Researcher: The target is the bacterial HopJ type III effector protein.

Target sequence: MTDLNDFRARLRSGEHAFADTLAFVAAHYDYRPSAFVNGSLENAAGQNEGSCKTLGLALLENFGDEEALLAFGEHYRAVLADPQGCDHGNIRALMRSGLAGVRFAGQPLGHKG

Starting minibinder sequence: SLTFAERRRNAAAQGIEPPTKEQYRQSLIRDLRRFMRRLRRLQRRLRRLRRSGEPSQAEIERTIRQIEASRALIRATRRDLAPLY

Folding the sequences together gives this model.
Amino acid sequence: MTDLNDFRARLRSGEHAFADTLAFVAAHYDYRPSAFVNGSLENAAGQNEGSCKTLGLALLENFGDEEALLAFGEHYRAVLADPQGCDHGNIRALMRSGLAGVRFAGQPLGHKG
Amino acid sequence: SLTFAERRRNAAAQGIEPPTKEQYRQSLIRDLRRFMRRLRRLQRRLRRLRRSGEPSQAEIERTIRQIEASRALIRATRRDLAPLY
């Protein structure tokens, strides 16, 4: 879809906002909370819903690891600026293990019908 | 979640050496062991919280949600392992 291609192109602008990712997901997908693992980090259904949506999108649309990180926008940039921090656990876990370490118990995103 | 075949295709599309079936199977077995250990720890924690003289309801509810998450991940991991044998 051209909207997805436009979204992915904007990720590389250096100024992508996390709100843009959430808006894109809301516009194009149906969301259902799901438990998921990200490396060694377990997330309950309904917990960390921004990460659930972002990682769900990345897996469904086969993003690269860098694209998935860029989709976190300013939060990813904050992690890069504070590599010794303990916040943003799912971003830090994604940096360590990549999308290969992400598995969902359910299916958090589906294409709108 | 993605099937083994889908994960191999995705890795190849990204220029990444895809895992072998055995490597992926072993990673799922490691995950299953980890989830089962965490489930046991969470169940013990829930029992302690309930025996507490003044248990926090918020902590009890959070622990129950974590137990549900671990159970869901265990079921999903077993489902994903089945076709790899």

Modeller: All structures and binding outcomes here are computed predictions, not measurements.

Researcher: How does the binder fare with S1Y+Q14W?

Modeller: It comes out far behind the starting design in the prediction. Binder Ser1, in the terminal loop, makes a backbone hydrogen bond with target Gly106, and Gln14 in helix 1 bonds to the backbone of target Asn62. The mutant has no reliable placement, so its contacts are unknown, but tryptophan may be too bulky to replace the glutamine.

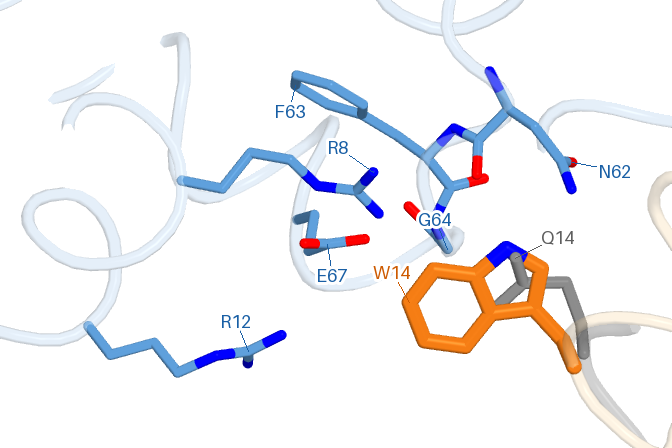
Q14W is overlaid on the earlier pose near target Asn62, Phe63 and Gly64, with the old side chain gray, the new one orange and target residues blue. Only one of the repeated predictions is pictured each time, with dashes for its possible hydrogen bonds; the text counts only contacts that most of the models share.

Researcher: What about R7W+L73Y, in helices 1 and 3?

Modeller: That mutant also comes out far behind. Binder Arg7 hydrogen-bonds to the target backbone at Ala100 and Val102 and rests against target Arg103, while Leu73 lies against target Phe36 and Glu42. With both replaced, no convincing complex emerges. Tryptophan probably cannot reproduce arginine's hydrogen bonds.

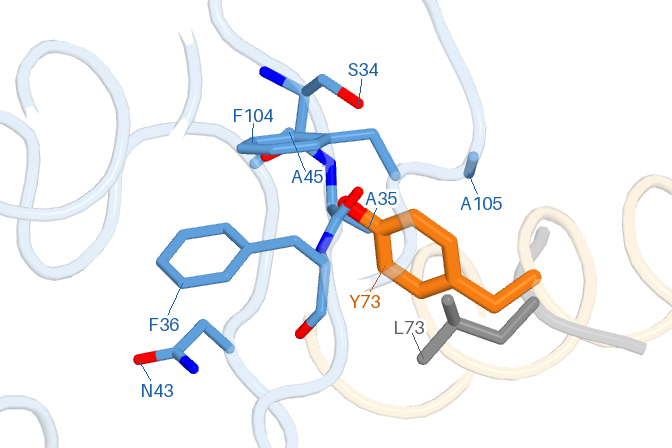
L73Y is overlaid on the earlier pose beside target Ala35, Phe36 and Phe104.

Researcher: And S1F+A72W?

Modeller: In the prediction it comes out far behind, with no dependable binding position. Ser1 uses its backbone to bond to target Gly106, and Ala72 in helix 3 only grazes target Ala35 and Ala105. Large rings may not fit there, though these contacts do not explain the loss.

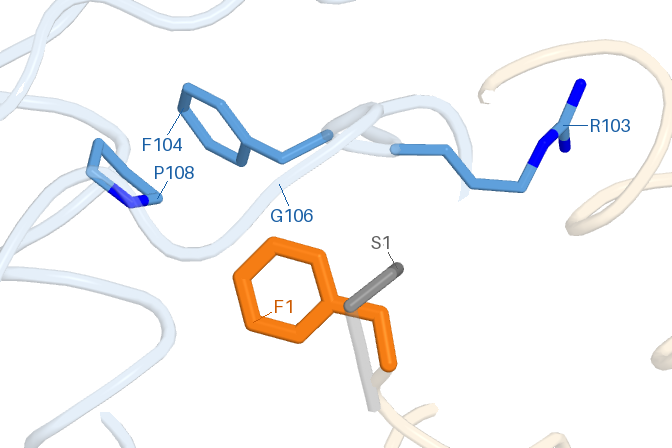
S1F is shown with target Phe104, Gly106 and Pro108.

Researcher: What does L28I+D80G do?

Modeller: It comes out far behind and cannot be placed reliably. Both original residues meet target Arg103: Leu28 leans on it from helix 2, and Asp80 forms a salt bridge from helix 3. Glycine removes that negative charge and may also loosen the helix.

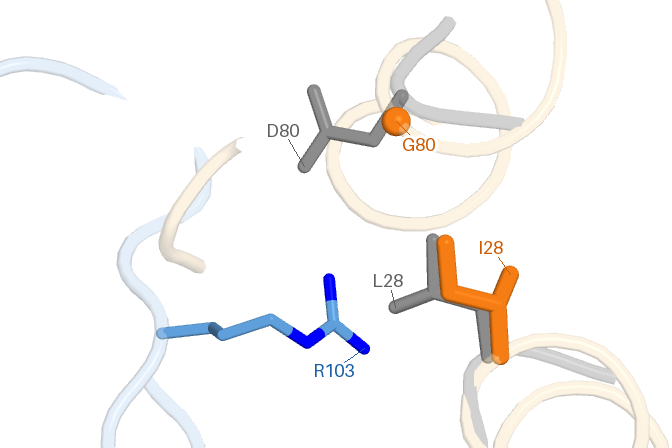
L28I and D80G are overlaid on the earlier pose around target Arg103.

Researcher: How about R7E+R79Y?

Modeller: This pair comes out far behind, its placement uncertain. Arg79 in helix 3 only brushes target Ala105, so I suspect the Arg7 change, although it is not isolated. A glutamate side chain cannot donate hydrogen bonds to the backbone of target Ala100 and Val102.

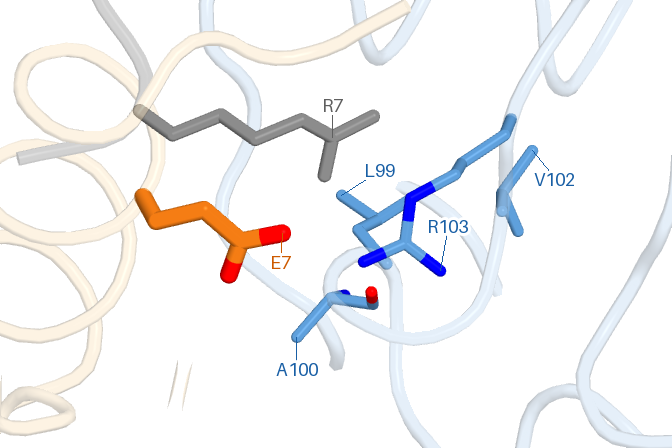
R7E appears beside target Ala100, Val102 and Arg103.

Researcher: What happens with Q14H+I16K?

Modeller: It comes out ahead in the prediction and becomes the current lead. Where Gln14 bonds only to the backbone of target Asn62, His14 also bonds to its side chain and to the backbone of target Phe63, and nestles against both residues and Gly64. In the adjoining binder loop, Ile16 has no steady contact, whereas Lys16 forms a salt bridge with target Asp65. A compact polar ring and a complementary charge could each help, even though Ser1 loses its bond to target Gly106.

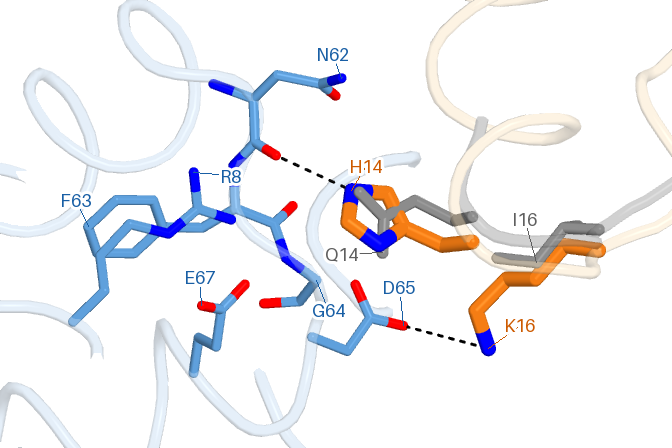
Q14H and I16K are shown with target Asn62, Phe63, Gly64 and Asp65.

Researcher: Building on that lead, what of R38H+L73E?

Modeller: The mutant comes out far behind, without a credible docked arrangement. Arg38 in helix 2 lies against target Glu42 and forms a salt bridge with it. Histidine is shorter and mostly neutral, while glutamate at 73 would put a negative charge near that same acid, so both changes plausibly hurt.

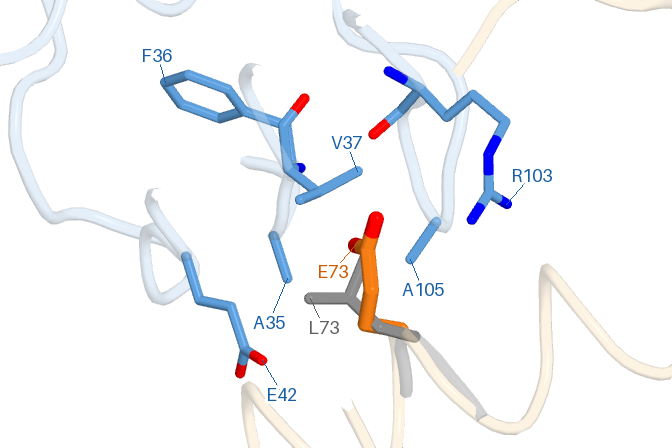
L73E is overlaid on the earlier pose near target Phe36, Val37 and Glu42.

Researcher: And R7E+L73M?

Modeller: It comes out far behind the current lead, and its contacts are unresolved. Methionine keeps a hydrophobic side chain where Leu73 meets target Phe36, but glutamate again removes Arg7's hydrogen-bond donors. Whether methionine alone would be tolerated remains open.

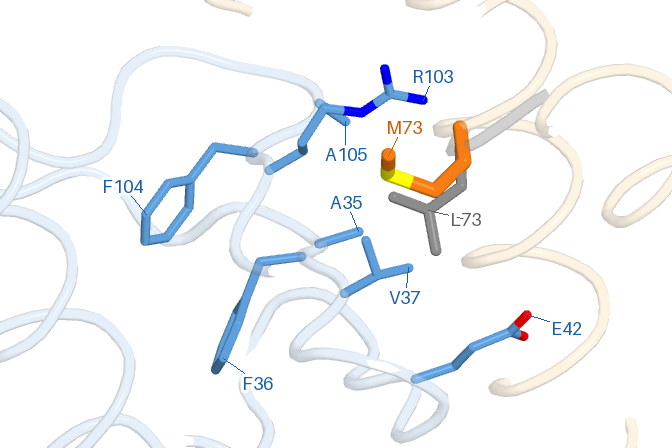
L73M appears with target Phe36, Val37 and Glu42.

Researcher: Where does H14R+L73F land?

Modeller: Far behind in the prediction, with no trustworthy placement. Long, flexible arginine may not reproduce His14's fit against target Asn62 through Gly64, and a rigid phenyl ring may not suit the space leucine occupies beside target Phe36.

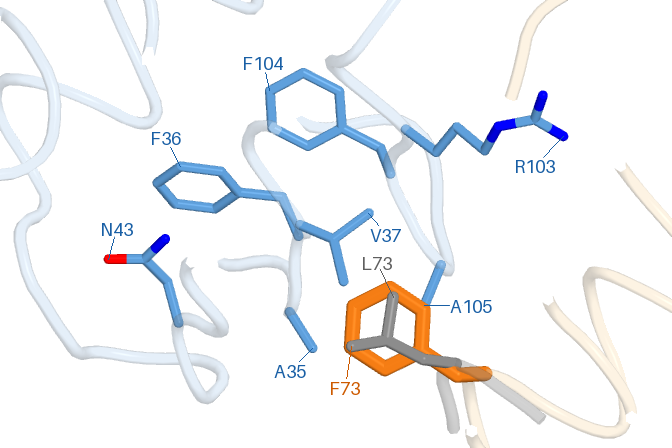
L73F is shown near target Ala35, Phe36 and Val37.

Researcher: What about the neighbouring changes R79L+D80H?

Modeller: Together they come out far behind, leaving the binding position unclear. Arg79 has little contact with target Ala105 to lose, but Asp80 pairs with target Arg103. Histidine, like glycine earlier, cannot supply the negative charge, which is a likely cost.

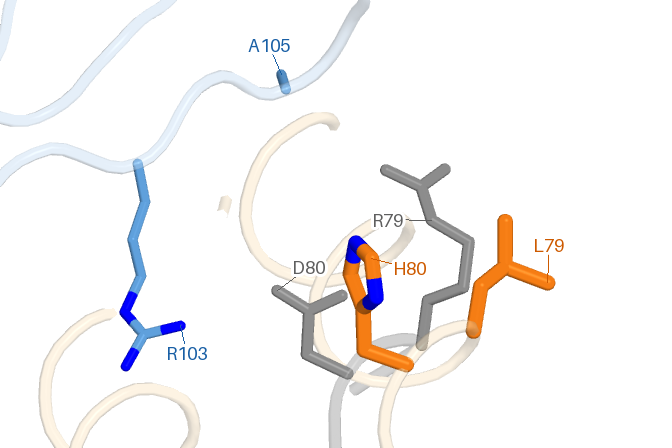
R79L and D80H are drawn with target Arg103 and Ala105.

Researcher: How does R38K+A72F compare?

Modeller: It comes out far behind the current lead, with no settled complex. Lysine keeps Arg38's charge but lacks its flat guanidinium group for engaging target Glu42. Phenylalanine adds bulk where Ala72 just reaches target Ala105. Either could be responsible.

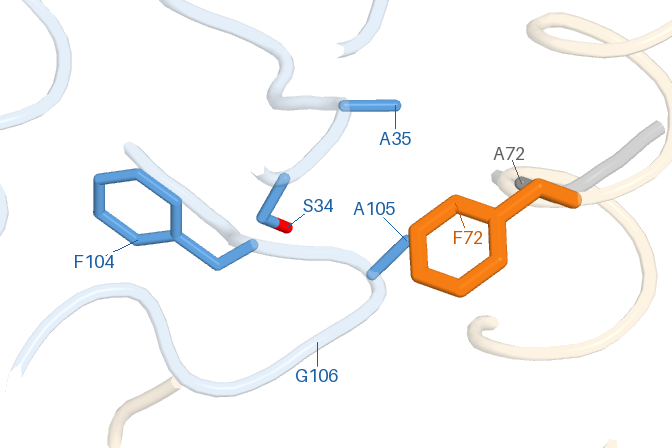
A72F is overlaid on the earlier pose near target Ala35 and Ala105.

Researcher: And N10R+A13E, both in helix 1?

Modeller: This mutant comes out ahead in the prediction, and both changes join the current lead. Asn10 touches and hydrogen-bonds to target Asn62. The longer Arg10 keeps a bond there, adds one to the backbone of target Phe63 and lies against target Leu99. Ala13 hardly reaches target Asn62, whereas Glu13 hydrogen-bonds to it. His14 gives up its bond to target Phe63, but the added reach of these polar side chains seems to outweigh that. Neither change can be credited alone.

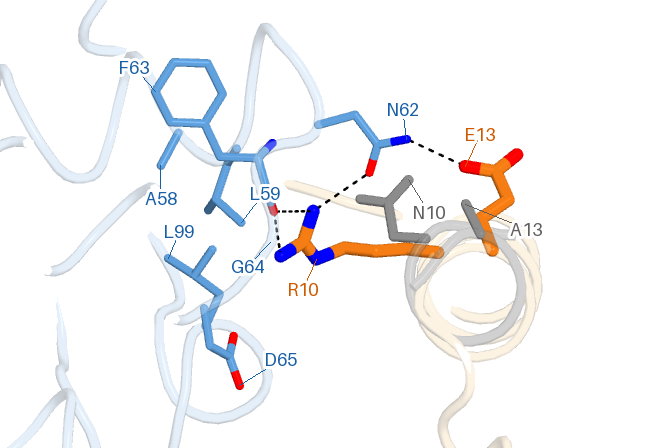
N10R and A13E are shown with target Asn62, Phe63, Asp65 and Leu99.

Researcher: From there, what does H14S+D80Y give?

Modeller: A mutant that comes out far behind and has no reliable position on the target. Serine is probably too small to cover target Asn62 through Gly64 as His14 does, and tyrosine removes Asp80's charge pairing with target Arg103.

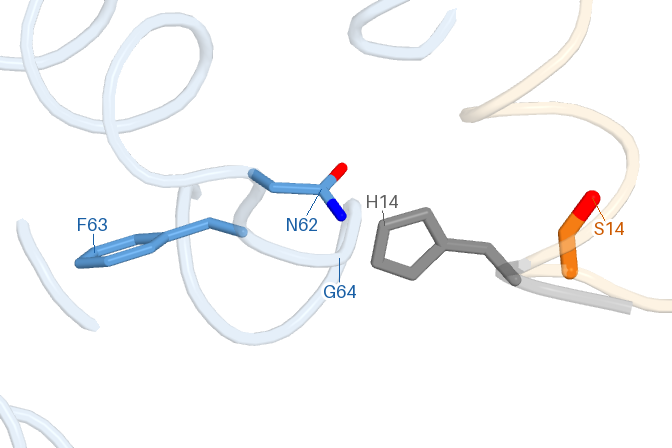
H14S is overlaid on the earlier pose beside target Asn62, Phe63 and Gly64.

Researcher: How about R7E+A69L?

Modeller: In the prediction it comes out far behind, with no clear docking. Ala69 in helix 3 sits against target Ala44, where leucine might be crowded. However, losing Arg7's bonds to the target backbone could be enough to explain the result.

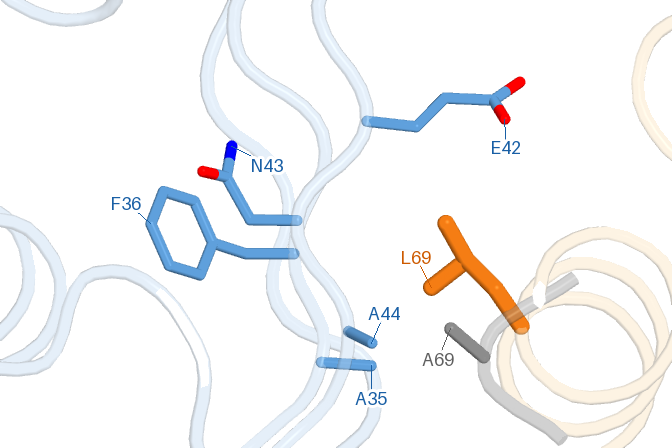
A69L appears near target Glu42, Asn43 and Ala44.

Researcher: What happens with R7L+L73A?

Modeller: It comes out far behind, and the complex is uncertain. Leucine's side chain cannot make Arg7's hydrogen bonds. In the current lead, Leu73 touches target Ala35, Phe36 and Glu42, so alanine would probably leave a gap.

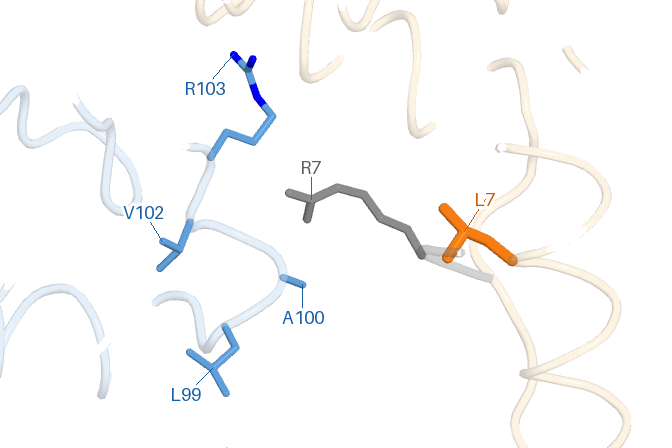
R7L is overlaid on the earlier pose by target Ala100, Val102 and Arg103.

Researcher: And D31E+E54L?

Modeller: That pair comes out ahead in the prediction and is carried forward. In helix 2, Glu31 keeps the salt bridge Asp31 makes with target Arg103, using a side chain one carbon longer. Binder Thr77 in helix 3 now rests against that arginine as well as hydrogen-bonding to it. Loop position 54 has no steady target contact as either glutamate or leucine. The fit around target Arg103 may improve, but the contacts do not establish which change matters.

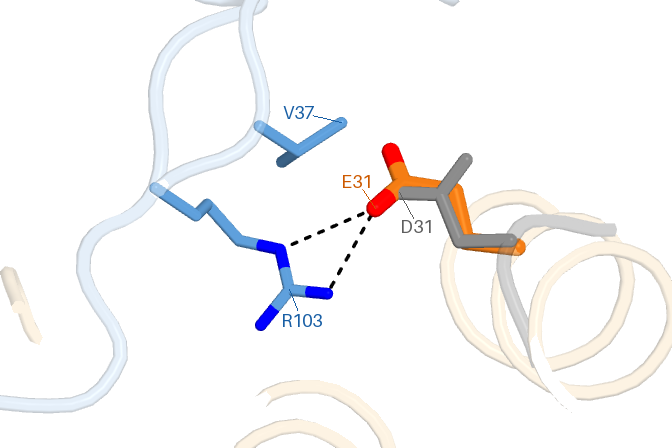
D31E is shown with target Val37 and Arg103.

Researcher: What does E31W+T77Y do to that lead?

Modeller: It comes out far behind, lacking a convincing placement. Glu31 and Thr77 both make polar contacts with target Arg103. The two aromatics remove a negative charge and probably crowd the space around that arginine.

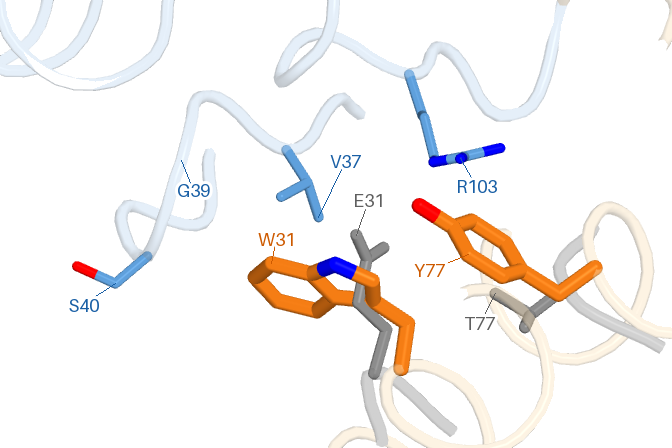
E31W and T77Y are drawn with target Val37, Gly39, Ser40 and Arg103.

Researcher: How does R7Y+R65F fare?

Modeller: Far behind in the prediction, with no dependable contacts to read. Arg65 in helix 3 only skims target Ala44. Tyrosine, like the other replacements for Arg7, probably cannot bridge the backbone of target Ala100 and Val102.

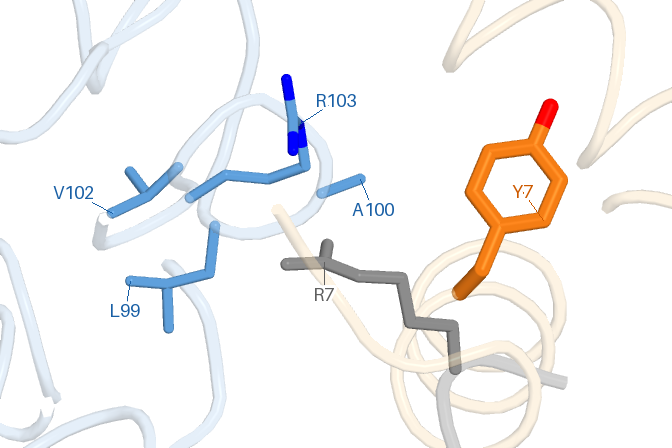
R7Y is overlaid on the earlier pose near target Ala100, Val102 and Arg103.

Researcher: And H14F+Y24R?

Modeller: This mutant comes out far behind the current lead and cannot be positioned with confidence. Phenylalanine keeps a ring but lacks the nitrogens His14 uses to bond to target Asn62. Tyr24 in helix 2 lightly touches target Arg103, so an arginine there could add repulsion.

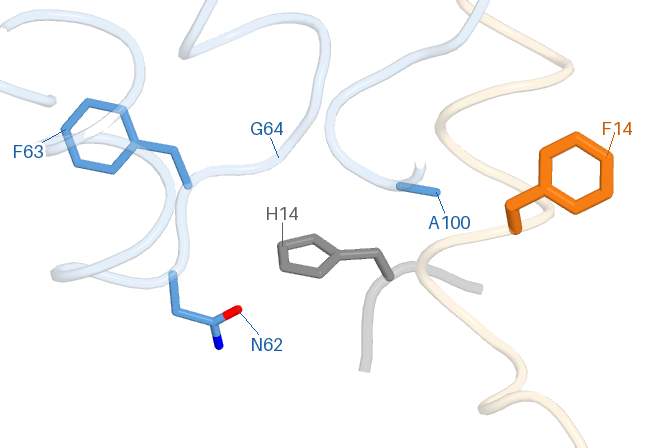
H14F is overlaid on the earlier pose beside target Asn62, Phe63 and Gly64.

Researcher: Which design is best overall?

Modeller: The one carrying N10R+A13E+Q14H+I16K+D31E+E54L. It comes out far ahead of the start in the prediction, with a confidently modelled interface.

Final sequence: SLTFAERRRRAAEHGKEPPTKEQYRQSLIRELRRFMRRLRRLQRRLRRLRRSGLPSQAEIERTIRQIEASRALIRATRRDLAPLY

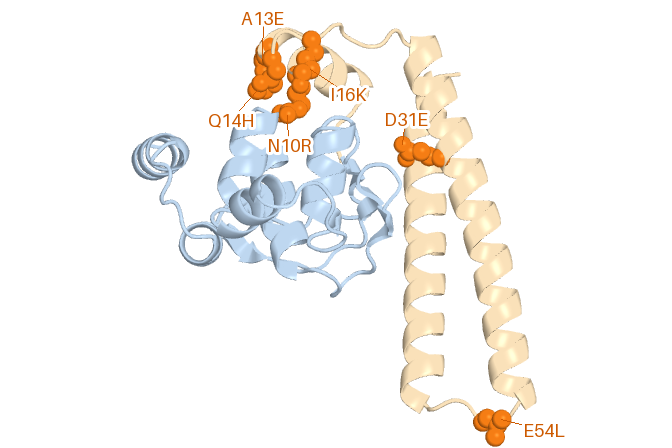
The whole final complex shows the target in pale blue, the binder in pale orange and side chains that differ from the start as orange spheres.

Researcher: What does this target want from a binder?

Modeller: The predictions favor polar side chains with reach along binder helix 1: Arg7 for the target backbone at Ala100 and Val102, and Arg10, Glu13 and His14 around target Asn62. Arg10 and the loop residue Lys16 both pair with target Asp65 in the final model.

Around target Arg103, they favor acids at binder positions 31 and 80, a small hydrogen-bonding Thr77 and a hydrophobic Leu28. Target Glu42 takes salt bridges from binder Arg34 and Arg38 and a hydrogen bond from Ser70. Binder Phe35 and Leu73 provide hydrophobic contact with target Val37 and Phe36 respectively, while the binder's small Ala69 and Ala76 fit against target Ala44 and Ala105.

The predictions disfavor replacing binder Arg7, Arg38, Leu73 or Asp80, giving up the compact polar ring at 14, and adding bulky aromatics at the interface. Every mutant carries two changes, so these preferences for individual positions remain inferences.